# Substitutions in a nanobody designed against a Crp/Fnr family regulator

A binder to this helical site has to cover hydrophobic side chains (valine, isoleucine, methionine and leucine) while accommodating the charged and polar groups that lie among them. The target is a Crp/Fnr family transcriptional regulator from Pseudomonadota, and the binder is a nanobody (VHH). All structures and effects on binding described here are computed, not measured.

Target sequence: MKDWEKRMLAAARDLEEGERETVIGFAEYLGQRGEKEERPTPEPVDIPRPEKESVVKAIRRLSATYPMLDKAKMLDETSQLMAEHTLQGREADSVIDELETVFYRHYERNFGTAGEDGE

Starting nanobody: EVQLVESGGGLVQPGGSLRLSCAASGFTGIILYEAWYRQAPGKGRELVAGIFETGRTRYADSVKGRFTISRDNAKNTLYLQMNSLRPEDTAVYYCAALTLDPGRGEFYGHWGQGTLVTVSS

The two are predicted to dock like this:
């Protein structure tokens, strides 16, 4: 038995049956994904902005638009904008406009064609 | 139910110092942001200082270098150290928090009742 197989079995031994099935399902999913050699640049999902939406719905939509972004690294900026809306009464449309800018800026910084290599 | 209780306000001479405290209780979610706001008579409420869950802070320009926001996680208490106080700092100071309920996926705002700070000769 290979070392990685021993590690996998040891880690799974303490899992409940449902948790083990989840691990197996994820491994099967990854195996199917591994058929492609090309790794294209992640693209935003085209989700239209509704004419009217809440700030919470906008955050959910933008998170789905940019699934490649690490939302934990954006937490301060999204928390600030949510606080401006919730605590200070800033209008939803104004907050959503700025949220769209924040998400796009993070996408461009991390995945833009300007590149990651020292630029 | 989240409750925010301020203390430490009072009367102080110009140039003096005060330390405000905000004790929080009743948490059922994640505190994303805590802040002090103030409202002078006849004026709107303005942000004084904020602290994010990450520990990053922000300050109104009028208080930078004089006020320091901090949090004691063990005591679940937010502080505002106010130094070099000026008459224009006279206001009711409010503690506020933004929370996330991960079960509902909703954001909630919470306010204390305020504590009066008077800076006067």
């Amino acid at each position: 038995m290979k070392d990685w197989e021993k590690r996998m079995l040891a880690a799974a031994r303490d899992l409940e049956e449902g948790e083990r099935e989840t691990v197996i399902g994820f491994a099967e999913y990854l195996g199917q994904r591994g058929e492609k050699e090309e790794r294209p640049t992640p693209e935003p999902v085209d989700i239209p902005r509704p004419e009217k939406e809440s700030v919470v719905k906008a955050i959910r939509r933008l998170s789905a638009t940019y699934p490649m972004l690490d939302k934990a690294k954006m937490l301060d900026e999204t928390s600030q904008l949510m606080a401006e809306h919730t605590l200070q009464g800033r209008e939803a449309d104004s907050v959503i406009d700025e949220l769209e800018t924040v998400f796009y800026r993070h996408y461009e910084r991390n995945f833009g064609t300007a590149g990651e290599d020292g630029e | 139910e989240v409750q925010l209780v301020e203390s430490g306000g009072g009367l102080v001479q110009p140039g003096g110092s005060l330390r405000l405290s905000c004790a929080a209780s009743g948490f059922t979610g994640i505190i994303l942001y805590e802040a002090w706001y103030r409202q002078a008579p006849g004026k709107g409420r303005e942000l004084v200082a904020g602290i994010f869950e990450t520990g990053r802070t922000r300050y109104a320009d009028s208080v930078k270098g004089r006020f320091t926001i901090s949090r004691d996680n063990a005591k679940n208490t937010l502080y505002l150290q106010m130094n070099s106080l000026r008459p224009e700092d006279t206001a009711v100071y409010y503690c506020a928090a933004l929370t996330l309920d991960p079960g509902r996926g909703e954001f909630y705002g919470h306010w204390g009742q305020g504590t009066l700070v008077t800076v006067s000769s």

Residues are numbered sequentially along each chain, without an antibody numbering scheme. Each variant makes substitutions in the current lead, the best nanobody so far.

## 1. L98Y

Leu98 in CDR3 rests against target Ser79, Met82, Ala83 and Thr86. With tyrosine in its place, the variant ranks far worse than the starting design. No reliable binding mode emerges, probably because the long, rigid ring does not fit the space that leucine fills.

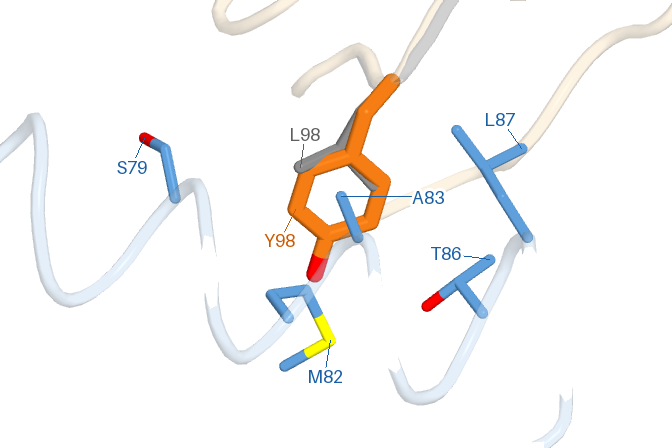
L98Y overlaid on the lead's pose near target Ser79, Met82, Ala83 and Thr86, with the old side chain gray, the new one orange and target residues blue. These views use one predicted model apiece and draw its polar contacts as dashes; only those that persist from model to model count as bonds in the text.

## 2. G105Q and G109I

Both glycines lie in CDR3: Gly105 hydrogen-bonds through its backbone to target Arg60, and Gly109 grazes target Thr86 and Leu87. The double substitution ranks far worse, and its placement on the target is uncertain. Added side chains may crowd or reshape the loop, though neither change can be singled out.

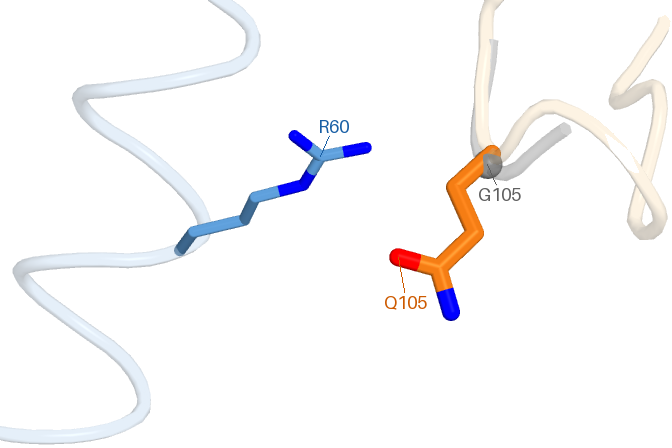
G105Q overlaid on the lead's pose beside target Arg60.

## 3. F52L

Leucine replaces CDR2 Phe52, which lies across target Asp76, Ser79 and Gln80. This variant ranks worse. Leu52 reaches only Asp76, suggesting that the broad ring covers this stretch of helix more effectively.

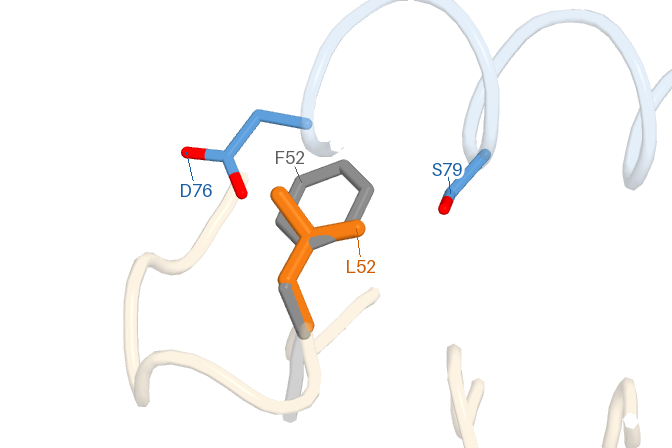
F52L near target Asp76 and Ser79, with the lead overlaid on the variant's pose.

## 4. L98Q

Leu98, seated against target Ser79, Met82, Ala83 and Thr86, becomes glutamine. The result ranks far worse, with no well-defined complex. Glutamine is close to leucine in size, so the likely cost is burying a polar amide against a largely nonpolar patch.

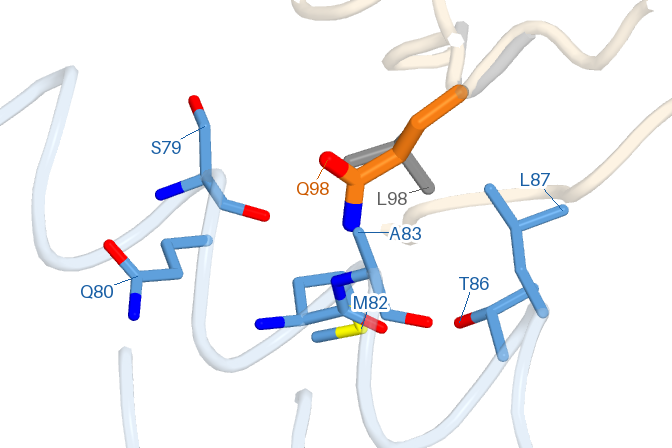
L98Q overlaid on the lead's pose among target Ser79, Met82, Ala83 and Thr86.

## 5. Y33K

In CDR1, Tyr33 contacts target Ala83. Exchanging it for lysine gives a variant that ranks worse and cannot be placed with confidence. A flexible, charged chain is presumably a poorer cover for alanine's methyl group than an aromatic ring.

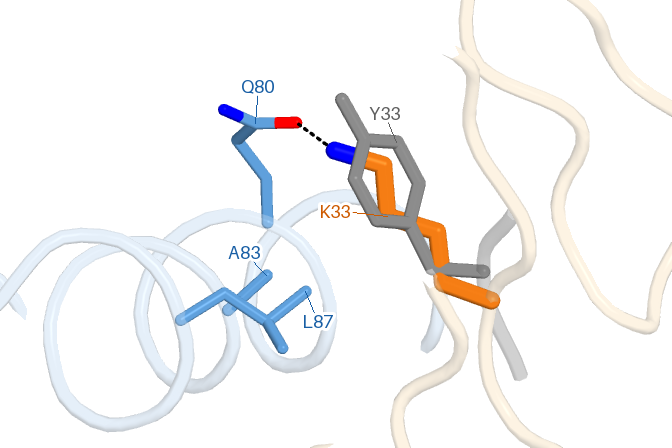
Y33K with target Gln80, Ala83 and Leu87.

## 6. R56D and A96F

CDR2 Arg56 forms a salt bridge with target Asp76, while CDR3 Ala96 touches target Leu87. Together, the substitutions rank far worse and leave the binding geometry unresolved. Asp56 could repel Asp76, and Phe96 could collide with Leu87; either or both may be responsible.

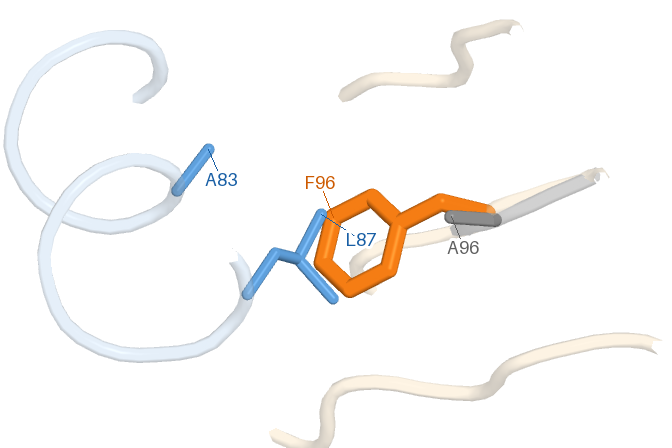
A96F overlaid on the lead's pose near target Ala83 and Leu87.

## 7. F52Q

Glutamine takes the place of the Phe52 ring that covers target Asp76, Ser79 and Gln80. The variant ranks worse. Yet Gln52 lies against Asp76 and hydrogen-bonds to its backbone, as well as to Ser79 and Gln80. These bonds may not repay the cost of stripping water from the amide and losing the aromatic surface.

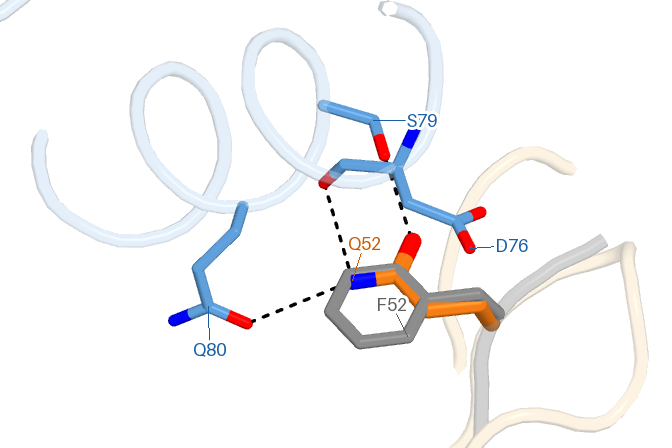
F52Q with target Asp76, Ser79 and Gln80.

## 8. R58Q

Arg58 in CDR2 leans on target Gln80 and hydrogen-bonds to it. With glutamine here the design ranks better and becomes the current lead. Gln58 only brushes Gln80, and the nanobody shifts on the target. The reduced contact does not explain the gain, although the shorter side chain may let the rest of the interface settle.

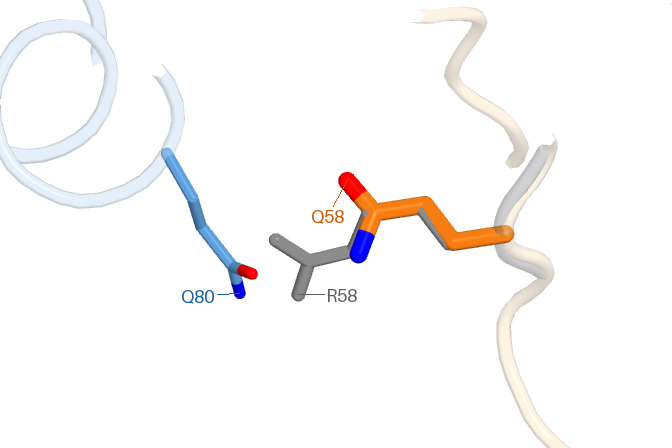
R58Q beside target Gln80, with the earlier binder overlaid on the variant's pose.

## 9. F52H and P102W

Histidine replaces Phe52, which contacts target Asp76, Ser79 and Gln80, and tryptophan replaces CDR3 Pro102, which just reaches target Met8. The pair ranks far worse than the current lead. In a shifted pose, His52 retains Asp76 and Gln80, while Trp102 finds no lasting partner. A more polar ring or the loss of proline's rigidity could account for the decline.

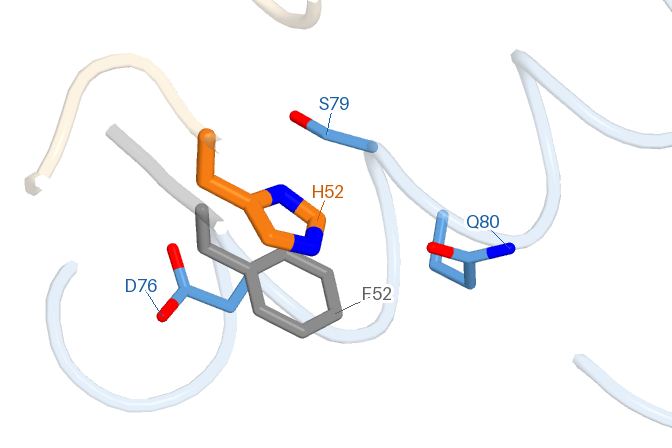
F52H with target Asp76, Ser79 and Gln80.

## 10. G109T

Gly109, in marginal contact with target Thr86 and Leu87, changes to threonine. This ranks far worse. Thr109 does press against both residues, but the nanobody moves, so the added bulk may push it out of a more favorable fit.

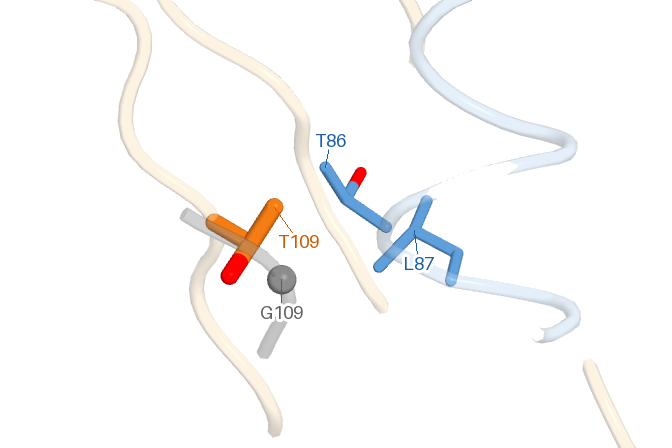
G109T with target Thr86 and Leu87.

## 11. A96I

Isoleucine replaces Ala96 next to target Leu87. The design ranks far worse and yields no dependable pose. There appears to be little room beyond a methyl group here, consistent with the variant that carries A96F.

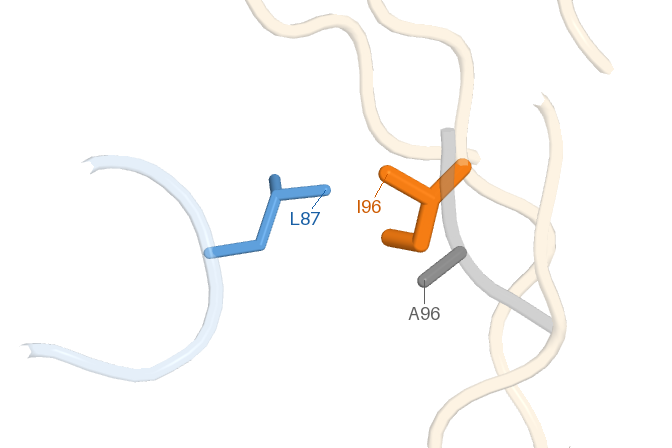
A96I beside target Leu87.

## 12. F52Y and L98W

Phe52, over target Asp76, Ser79 and Gln80, gains a hydroxyl, and Leu98, against target Ser79, Met82, Ala83 and Thr86, becomes tryptophan. The combination ranks far worse, with no settled binding mode. Crowding at position 98 is plausible given L98Y, and the effect of F52Y alone remains unknown.

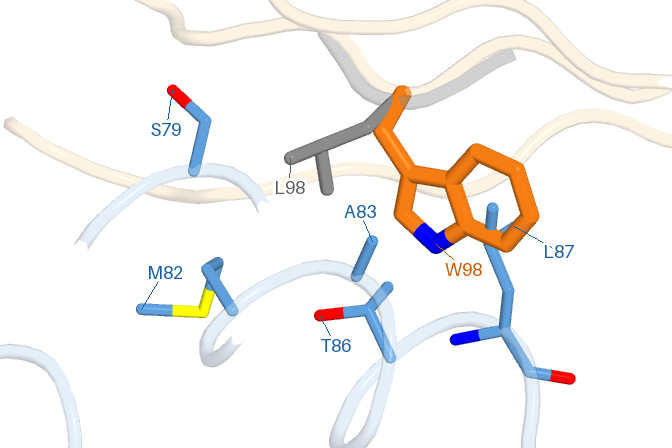
L98W overlaid on the lead's pose near target Ser79, Met82, Ala83 and Thr86.

## 13. F107Y

CDR3 Phe107 sits on the hydrophobic cluster of target Val56, Ile59 and Met82. The tyrosine variant ranks better, so F107Y joins R58Q in the current lead. The pose adjusts, and Tyr107 keeps Val56 and Met82 but loses Ile59. No hydrogen bond from the hydroxyl to the target appears, leaving the improvement unexplained by contacts.

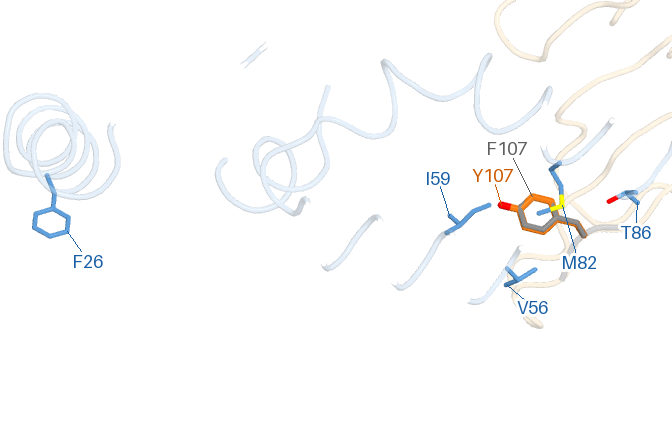
F107Y among target Phe26, Val56, Ile59, Met82 and Thr86.

## 14. E106Q

Glu106 in CDR3, which skims target Val56, becomes neutral glutamine. The variant ranks about the same and is not kept. Gln106 makes the same faint contact, suggesting that the charge matters little.

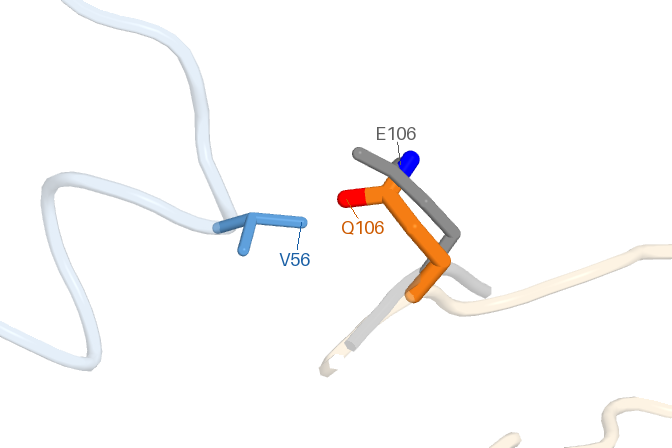
E106Q beside target Val56.

## 15. T54S and L100F

CDR2 Thr54 touches and hydrogen-bonds to target Asp76, whereas CDR3 Leu100 has no persistent target contact. This variant ranks better, and both substitutions enter the current lead. Ser54 keeps the hydrogen bond without the packing, and Phe100 still lacks a steady partner. Elsewhere, binder Leu32 now meets target Leu75, and the Gly105 backbone regains its bond to target Arg60. The benefit may come from loop rearrangement, but it cannot be assigned to either substitution.

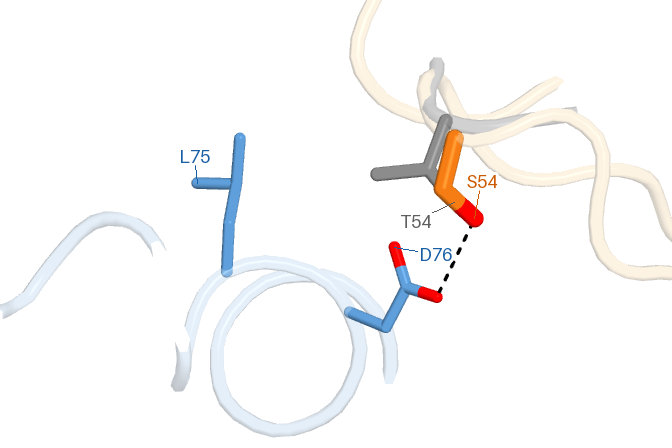
T54S with target Leu75 and Asp76.

## 16. I31V

Ile31 in CDR1, which has no regular contact with the target, is shortened to valine. The ranking is essentially unchanged, and the current lead stands. Val31 is likewise unengaged, which probably explains the tolerance.

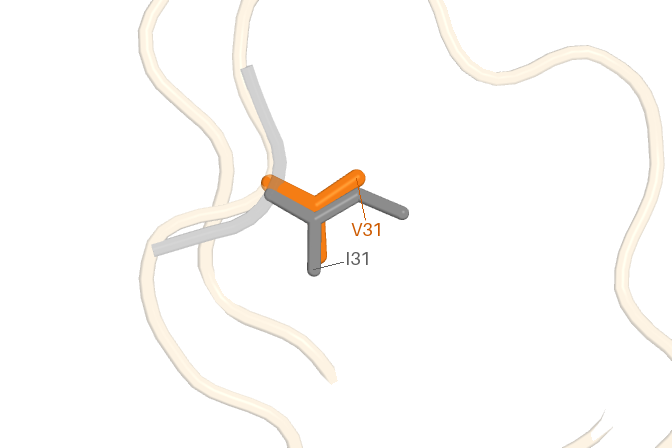
I31V, with no target residue close enough to be drawn.

## The final design

The best design is variant 15, carrying T54S, R58Q, L100F and F107Y. It ranks far better than the starting nanobody, and its interface is predicted with confidence.

Final nanobody: EVQLVESGGGLVQPGGSLRLSCAASGFTGIILYEAWYRQAPGKGRELVAGIFESGRTQYADSVKGRFTISRDNAKNTLYLQMNSLRPEDTAVYYCAALTFDPGRGEYYGHWGQGTLVTVSS

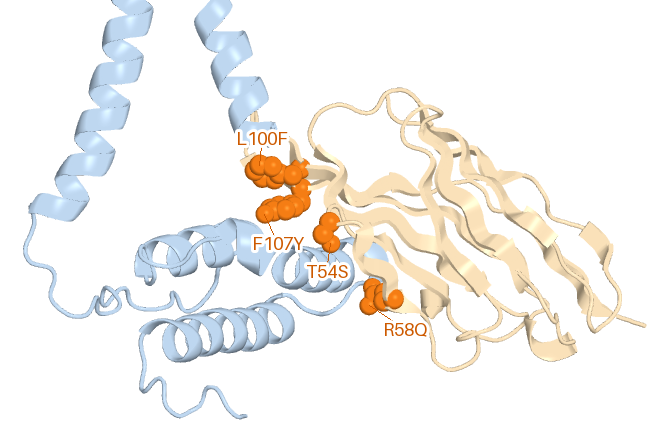
The final complex, with the target pale blue, the binder pale orange and side chains that differ from the start as orange spheres.

## What the predictions favor

The predictions favor a closely fitted nonpolar center. Binder position 98 suits a medium aliphatic side chain, leucine, against target Met82 and Ala83. A small Ala96 joins binder Tyr33, Tyr37 and Trp111 around target Leu87, and glycine is preferred at nearby position 109. Aromatic rings are favored at three binder positions: Tyr33 over target Ala83, Phe52 over target Asp76 and Gln80, and Tyr107 over target Val56, Met82 and, once again in the final model, Ile59.

The modelled polar contacts run from binder Ser54 and Arg56 to target Asp76, from Tyr37 to target Gln88, and from the Gly105 backbone to target Arg60. Glutamine is preferred to arginine at binder position 58.

Changes to avoid are added bulk at 96 or 109, a large ring or an amide at 98, and the nonaromatic replacements tried at 33 and 52. Charge reversal at binder position 56 is also suspect, though tested only in combination. Extra contacts or hydrogen bonds do not by themselves improve predicted binding at this site.